Interviewer: A tryptophan on the target's first helix stands out at this site. What is the target, and what faces it?

Designer: The target is a profilin-A-like protein from the abalone Haliotis, and the binder is an antibody Fv. Every structure and outcome here comes from a prediction model, with no binding measured.

Interviewer: The target sequence is: MSSSWENWATSCLTTGAAKQQASHHAGVFGLDGSVWGATDEVAREIPKDFFMTVSTIMSGGPGAGKLKIKDKSYITIRSDANLLIAKSGAGGMTVSKSKQTYVIGLYDDESVQPSNNCLAVTSICDALKDCGY

The starting design is: VH: DVQLQESGPSLVKPSQTLSLTCSVTGDSILGKRWSWIRKFPGNRLEYMGFVLPFGNTFYNPSLKSRISITRDTSKNQYYLDLNSVTTEDTATYYCANGSLKYWGQGTLVTVSA VL: DIVLTQSPATLSVTPGNSVSLSCRASQSVRDNLHWYQQKSHESPRLLIKYVTERVSGIPSRFSGSGSGTDFTLSINSVETEDFGMYFCQQSGPNLSTFGGGTKLEIK

Predicted starting complex, target first:
């Protein structure tokens, strides 16, 4: 039996009417970095200090270029107060911030288009905002 | 402004499927969360379930085997199907957005032989 | 399931007086607690979100307080248009639940 948060995370794996692949790993996290829901161990094991770096980057602080999940480094492509888009080779991520959560989708290779990854993650985060999160 | 409107039959016989449509104007239903709620005689509200931006659904466990929420993004509509109804399913049915700020007007469905 | 218990079930008040409506959760809902008004033959109207945040257009005589499991909706100087049903609602990782409601009626 999965929590409702697991289903929110799995909703980031595909996007659009054709259900195109959008993430290989996804999760919903509290603002403190605690795991609320995750699609797999890769997402579940994202460390809390990663979200501290995300918070710094989103606030315009000096965290760009230090974005790392375990041994994989990401380069920030775009950020604002509620959105972070980053790349690591053919892979990448989108992180979107709601009132109470970070929603993150990671992709490992070019089978995922960055625009689909962004659409999936931001749409799920926007749905959380609509329900009060 | 977002507006929601329920439509469907007002009378359904026991054992049949209750089917309702929510028509949404002023916003696209794709990429957002949409809900069904009902109010029983005696003023008890029950959250029935919702559909997520790209089609995943959550259902109240008390309704899990009988409920289906679907959508047609080309018509900007989403739907409620409740199978095998009894007189205990008599209620006013509402559709609403994800934040439960915008509600339809509600439609009374009576289940009676 | 998170159970929301509202009390009293019915509250009779003379217009101009102030009242408080109680909502108690069976477990902590943090600040994910919201208040609705529903008048006869109308849809529920969101009054207050996140315990204390009054929705745009809601009169300042409505206010919310509380935390965790105990929450209160206060109406200062009740007006005749305030009579009706009041519901609390929690938003959590599972489906939302509603309280049983408090009927506010003229004394």
């Amino acid at each position: 039996m999965s929590s409702s948060w697991e289903n929110w995370a799995t909703s980031c794996l595909t996007t659009g009417a054709a259900k195109q692949q959008a993430s290989h790993h996804a999760g919903v996290f509290g603002l403190d970095g605690s795991v609320w829901g995750a699609t797999d161990e890769v997402a579940r094991e994202i460390p809390k200090d990663f979200f501290m770096t995300v918070s710094t980057i989103m606030s315009g602080g000096p965290g760009a270029g230090k974005l790392k999940i375990k041994d994989k480094s990401y380069i920030t492509i775009r950020s604002d107060a509620n959105l972070l888009i980053a790349k690591s080779g053919a892979g990448g991520m989108t992180v979107s911030k709601s009132k109470q959560t970070y929603v993150i989708g990671l992709y490992d290779d070019e089978s995922v288009q960055p625009s689909n990854n962004c659409l999936a993650v931001t749409s799920i985060c926007d749905a959380l905002k609509d329900c009060g999160y | 402004d977002v507006q929601l409107q329920e439509s469907g039959p007002s009378l359904v016989k026991p054992s049949q499927t209750l089917s309702l449509t929510c028509s949404v104007t002023g916003d696209s239903i794709l990429g957002k969360r949409w809900s069904w709620i009902r109010k029983f005689p005696g003023n008890r509200l029950e959250y029935m379930g919702f559909v997520l931006p790209f089609g995943n659904t959550f259902y109240n466990p008390s309704l899990k085997s009988r409920i289906s929420i679907t959508r047609d993004t080309s018509k900007n509509q989403y739907y409620l199907d409740l199978n095998s109804v009894t007189t205990e399913d008599t209620a006013t049915y509402y559709c609403a957005n994800g934040s439960l700020k915008y509600w339809g007007q509600g439609t009374l469905v009576t289940v009676s032989a | 399931d998170i159970v929301l218990t509202q009390s009293p079930a019915t509250l009779s008040v003379t217009p101009g007086n102030s009242v408080s409506l109680s909502c108690r959760a069976s477990q902590s809902v943090r600040d994910n607690l919201h208040w609705y008004q529903q008048k006869s033959h109308e849809s529920p109207r969101l009054l207050i979100k996140y315990v204390t945040e009054r929705v745009s257009g809601i009169p300042s005589r409505f206010s919310g307080s509380g935390s965790g499991t105990d929450f209160t909706l206060s109406i200062n100087s009740v007006e005749t248009e305030d009579f009706g049903m009041y519901f609390c609602q929690q938003s959590g990782p599972n489906l939302s639940t509603f309280g049983g409601g408090t009927k506010l009626e003229i004394k």

Numbering runs sequentially along each chain. Binder residues carry VH or VL, and unmarked residues belong to the target. Where does the Fv sit?

Designer: VH Arg33, Phe50, Leu52 and Phe58 surround that tryptophan, Trp8. VH also reaches the helix bearing Ser123 and Ala127, while VL meets Ser4, Lys99, Gln100 and the terminal Tyr133. This design is the first incumbent, the best so far, from which each mutant is made and against which it is judged.

Interviewer: Take tyrosine in place of VH Leu52, with threonine in place of VL Asn94. Is this mutant predicted to strengthen or weaken binding?

Designer: To weaken it greatly. In CDR-H2, leucine rests against Trp8, whereas tyrosine spreads to Asn7 and Ser11, and VH Asn56 and Thr57 lose their hydrogen bonds to Asn7. The ring may crowd its neighbours. But the threonine in CDR-L3 also gives up a hydrogen bond to Ser4, so either change could be responsible.

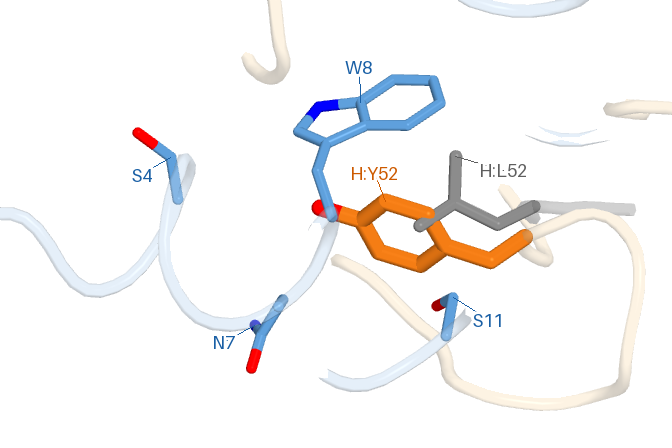
Tyrosine in place of VH Leu52 near Asn7, Trp8 and Ser11, with the old side chain gray, the new one orange and target residues blue. In every panel, a dashed line is a polar contact in that particular model; the description keeps to bonds found in a majority of the models.

Interviewer: Does methionine in place of VH Phe54, with serine in place of VH Gly98, help or hurt?

Designer: It hurts badly in the prediction, and the model cannot settle on a complex. The phenylalanine lies against Thr15, Gly16 and Ser123, and the glycine, in CDR-H3, grazes Asp130 and Cys131. Losing a flat ring or filling a tight space could each matter.

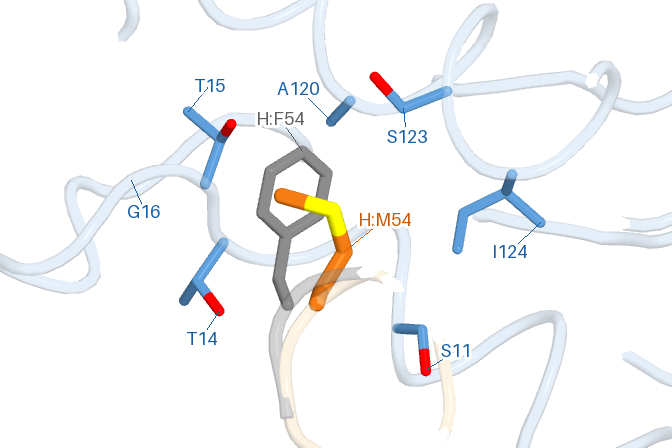
Methionine in place of VH Phe54, with Thr15, Gly16 and Ser123.

Interviewer: What happens to binding with leucine in place of VH Arg33?

Designer: It likely drops sharply. In CDR-H1, arginine touches Trp8 and Cys131, while leucine touches Trp8 and Ala127, seemingly suitable nonpolar company. VL Asp31 even gains a salt bridge to Lys99. However, VH Asn56 and Phe58 both let go of Asn7, which may be the cost.

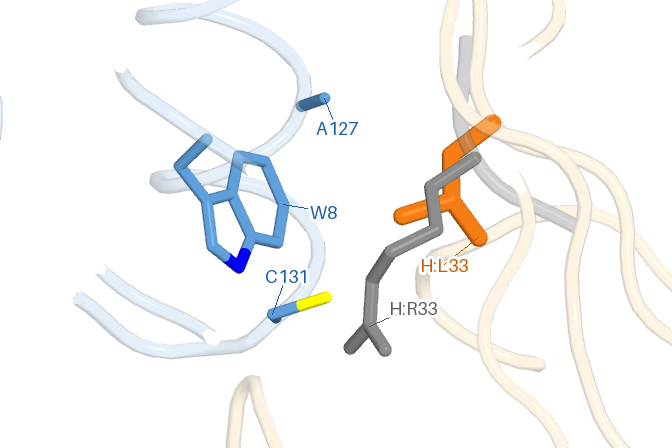
Leucine in place of VH Arg33, with Trp8, Ala127 and Cys131.

Interviewer: Does threonine in place of VH Gly98 hurt binding?

Designer: Yes, predicted binding suffers heavily. Threonine presses against Asp130, which glycine only brushes. VL picks up contacts with Lys99, Gln100 and Trp8, but VH Asn56 loses Asn7 and VH Phe58 loses Ser4. I infer that a side chain here nudges the Fv out of position.

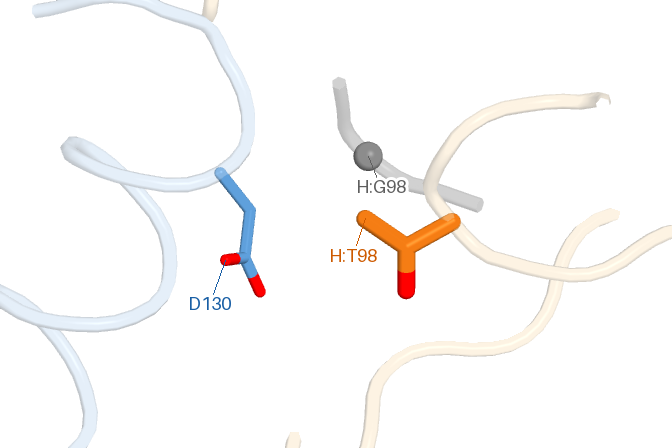
Threonine in place of VH Gly98, beside Asp130.

Interviewer: Is lysine in place of VH Arg33, with proline in place of VH Phe58, expected to strengthen or weaken binding?

Designer: To weaken it severely, with no reliable placement on the target. Both original residues touch Trp8, and the phenylalanine also covers Ser4 and Asn7. Lysine keeps the charge but lacks arginine's flat end, and proline may distort the backbone. Their effects cannot be separated.

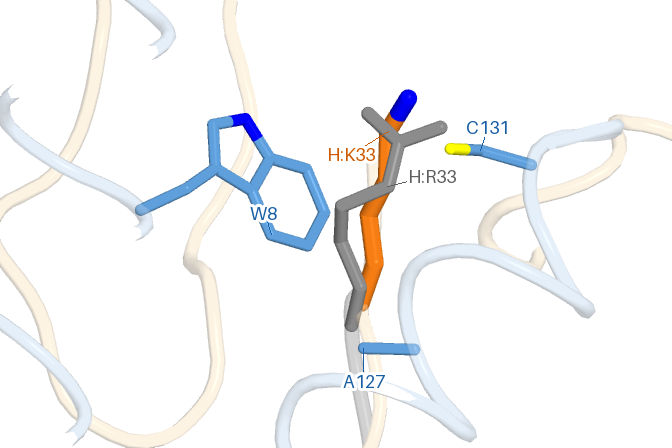
Lysine in place of VH Arg33, laid onto the incumbent's pose near Trp8, Ala127 and Cys131.

Interviewer: Does glycine in place of VH Pro53 help or hurt?

Designer: This change alone hurts the prediction greatly, leaving the binding mode uncertain. Proline nestles against Ser123, Ile124 and Ala127. Glycine removes that nonpolar surface and probably loosens CDR-H2 as well.

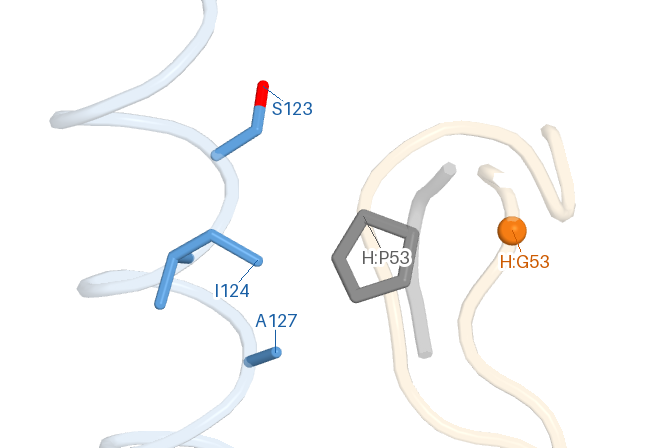
Glycine in place of VH Pro53, laid onto the incumbent's pose near Ser123, Ile124 and Ala127.

Interviewer: What happens with arginine in place of VH Asn56 and threonine in place of VL Tyr50?

Designer: Binding likely goes up, and this becomes the incumbent. Arginine trades hydrogen bonds to Asn7 and Ser11 for a position along Asn7 and Thr10. Threonine, in CDR-L2, keeps contact with Gly132 but drops tyrosine's contact with Lys99 and its hydrogen bonds to the target's tail. VL Asn32 now bonds to the backbone of Cys131 and Gly132, so the smaller residue may let the tail settle differently. The credit belongs to the pair.

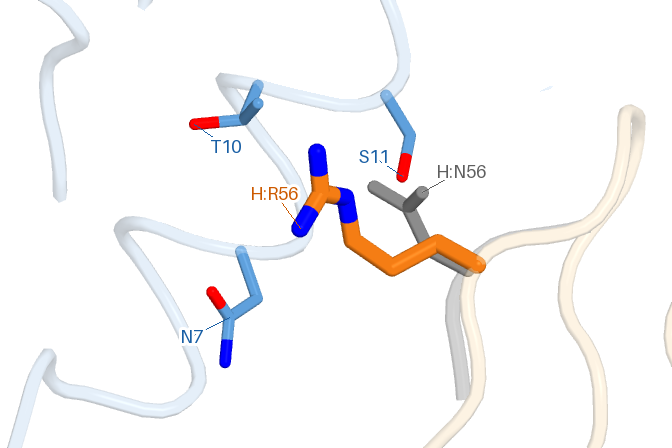
Arginine in place of VH Asn56, with Asn7, Thr10 and Ser11.

Interviewer: Does glycine in place of VH Phe58 hurt binding?

Designer: No, predicted binding is essentially unchanged, and the incumbent stays. The ring's contacts with Ser4, Asn7 and Trp8 vanish, but VH Arg33 regains Trp8, which it has lost in the incumbent, and VH Phe54 shifts toward Ala120 and Ile124. The ring appears dispensable here.

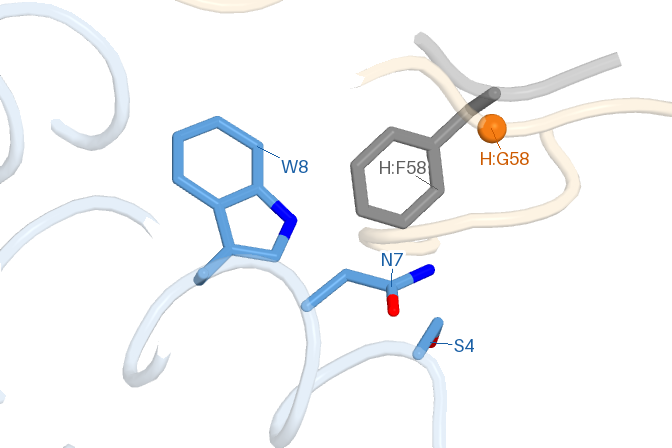
Glycine in place of VH Phe58, with Ser4, Asn7 and Trp8.

Interviewer: Is alanine in place of VH Pro53, with tryptophan in place of VH Phe58, predicted to strengthen or weaken binding?

Designer: To weaken it greatly, and no dependable complex emerges. Alanine offers Ile124 and Ala127 less surface than proline, echoing the glycine result, though tryptophan might also be too bulky beside Trp8.

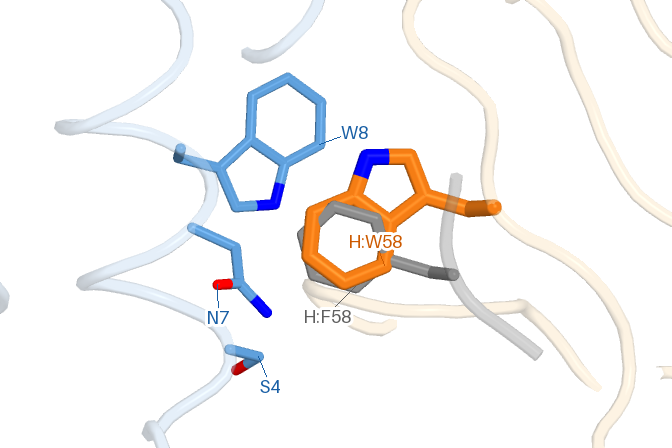
Tryptophan in place of VH Phe58, with Ser4, Asn7 and Trp8.

Interviewer: Does leucine in place of both VH Arg33 and VH Phe58 help or hurt?

Designer: It helps in the prediction, and both leucines carry forward. VH Leu33 reaches Trp8 and Ala127, where the incumbent's arginine meets only Cys131, and VH Leu58 just skims Ser4 and Asn7. The same VH Leu33 contacts come with a large loss in the starting design, so context seems decisive. Either the smaller VH Leu58 or the changes already adopted may accommodate it.

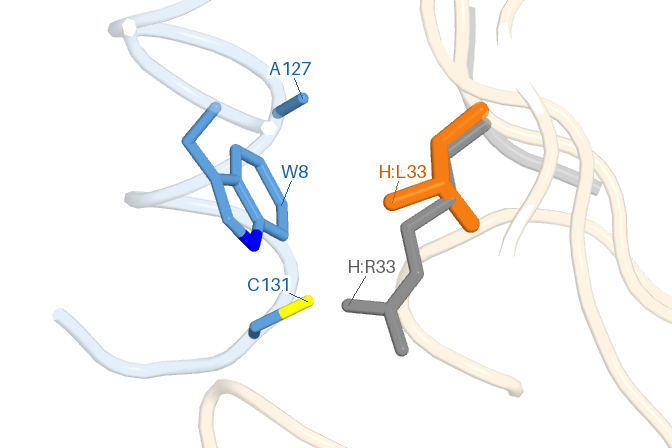
Leucine in place of VH Arg33, with Trp8, Ala127 and Cys131.

Interviewer: What happens with tyrosine in place of VH Gly31?

Designer: Binding likely rises, giving a new incumbent. Glycine hardly reaches Ser123, whereas tyrosine extends from CDR-H1 to lie against Leu119. Covering that nonpolar side chain plausibly explains the gain, and this change earns it alone.

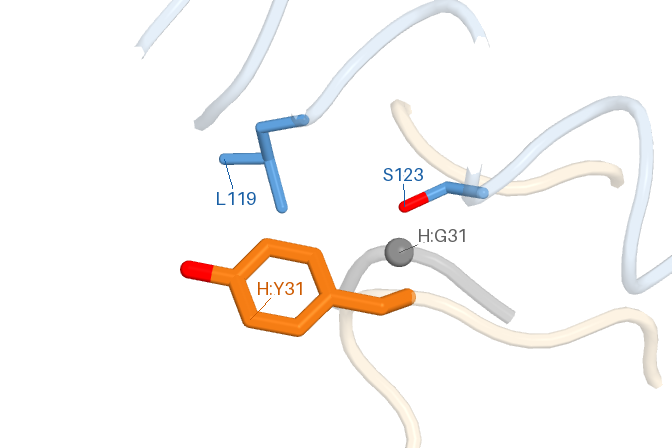
Tyrosine in place of VH Gly31, with Leu119 and Ser123.

Interviewer: Does phenylalanine in place of VH Tyr31, with tyrosine in place of VH Phe54, hurt binding?

Designer: Yes, the predicted loss is large. VH Phe31 still meets Leu119. VH Tyr54 gains hydrogen bonds to Thr15 and Ser123 but leaves Leu119 and Ala120. Its hydroxyl may pull the ring off a nonpolar seat, although the hydroxyl removed from VH Tyr31 could matter too.

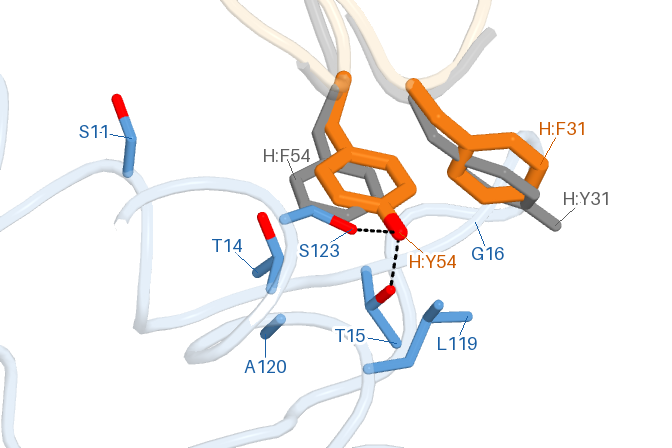
Phenylalanine in place of VH Tyr31 and tyrosine in place of VH Phe54, with Thr15, Leu119, Ala120 and Ser123.

Interviewer: Is phenylalanine in place of VH Gly98, with aspartate in place of VL Arg30, expected to strengthen or weaken binding?

Designer: To weaken it drastically, with no trustworthy docking. A ring probably cannot fit by Asp130 and Cys131, consistent with the threonine result. But the arginine, in CDR-L1, leans on Trp36, and replacing it with a short acid may contribute.

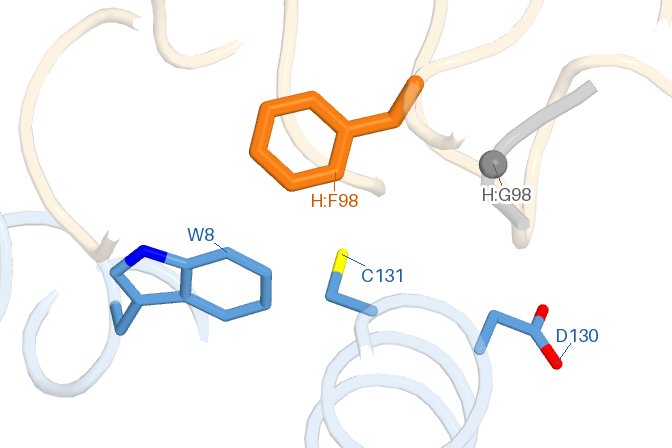
Phenylalanine in place of VH Gly98, with Trp8, Asp130 and Cys131.

Interviewer: Does tryptophan in place of VH Phe54, with lysine in place of VH Arg56, help or hurt?

Designer: It hurts considerably, as modelled. Tryptophan keeps Thr15, Leu119 and Ser123 but swaps Ala120 for Gly16. Lysine hydrogen-bonds to Thr10, which arginine simply rests against, and touches Ser11. Across the interface, VL Asn32 loses its bonds to Cys131 and Gly132, and VL Thr50 loses Gly132. The pair may tilt the whole Fv.

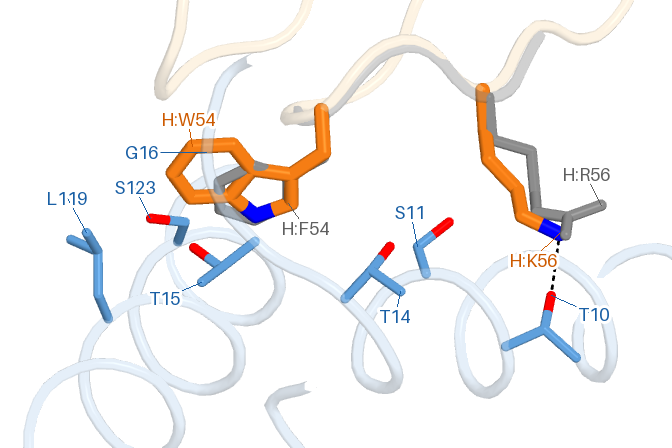
Tryptophan in place of VH Phe54 and lysine in place of VH Arg56, with Thr10, Ser11, Thr15, Leu119 and Ser123.

Interviewer: What happens with arginine in place of VL Ser91 and aspartate in place of VL Asn94?

Designer: Binding likely improves, and both CDR-L3 changes join the incumbent. Arginine keeps serine's contact with Cys131 and backbone bond to Tyr133, but not its bond to Cys131. Aspartate still hydrogen-bonds to Ser4, though the backbone bond goes. VL Asn32 switches its bonds from Cys131 and Gly132 to Tyr133, and VL Arg30 slips from Trp36. These contacts don't clearly explain the gain. The new charges might complement the target's oppositely charged chain ends, but that is conjecture.

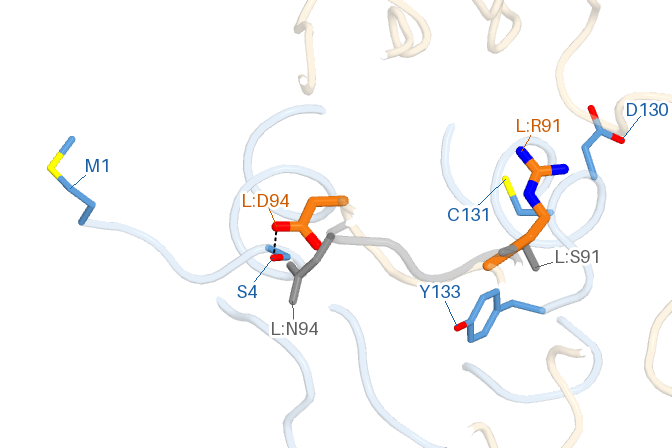
Arginine in place of VL Ser91 and aspartate in place of VL Asn94, with Met1, Ser4, Asp130, Cys131 and Tyr133.

Interviewer: Does lysine in place of VL Arg30 hurt binding?

Designer: No, expected binding stays about level, so the incumbent remains. Arginine now only brushes Trp36 and Gln100, and lysine makes no lasting contact, so there seems little to lose.

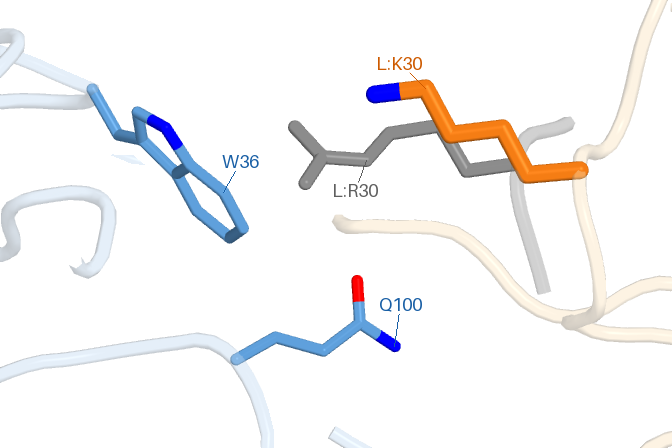
Lysine in place of VL Arg30, with Trp36 and Gln100.

Interviewer: Which design comes out best overall?

Designer: The one carrying VH Tyr31, Leu33, Arg56 and Leu58 with VL Thr50, Arg91 and Asp94. It is predicted to bind far better than the start, with a confidently modelled interface. Its sequence is: VH: DVQLQESGPSLVKPSQTLSLTCSVTGDSILYKLWSWIRKFPGNRLEYMGFVLPFGRTLYNPSLKSRISITRDTSKNQYYLDLNSVTTEDTATYYCANGSLKYWGQGTLVTVSA VL: DIVLTQSPATLSVTPGNSVSLSCRASQSVRDNLHWYQQKSHESPRLLIKTVTERVSGIPSRFSGSGSGTDFTLSINSVETEDFGMYFCQQRGPDLSTFGGGTKLEIK

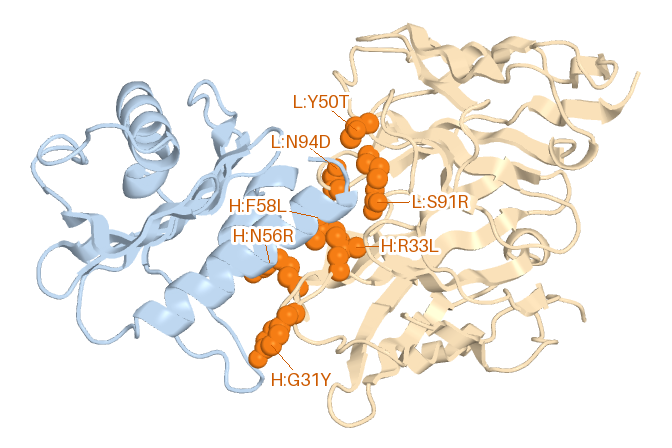
The final complex, with the target pale blue, the binder pale orange and side chains that differ from the start as orange spheres.

Interviewer: So what does this target want from a binder?

Designer: The predictions favor nonpolar side chains around Trp8, from VH Leu33, Phe50 and Leu52, with the first depending on its surroundings. Along the helix from Leu119 to Ala127, they favor proline at VH 53, phenylalanine at VH 54 and tyrosine at VH 31. VH Arg56 lies along Asn7 and Thr10, while VH 58 needs no ring.

The VL side is more polar. VL Asn32, Thr50 and Arg91 hold Lys99, Gln100 and the tail ending at Tyr133, and VL Pro93 and Asp94 hold the region around Ser4. Support for the VL changes and VH Arg56 comes only from paired changes.

The predictions argue against any side chain at VH 98 and against replacing VH Pro53. Less firmly, since those mutants carry other changes, they disfavor enlarging VH Leu52 or altering VH Phe54, even when the replacement offers extra hydrogen bonds.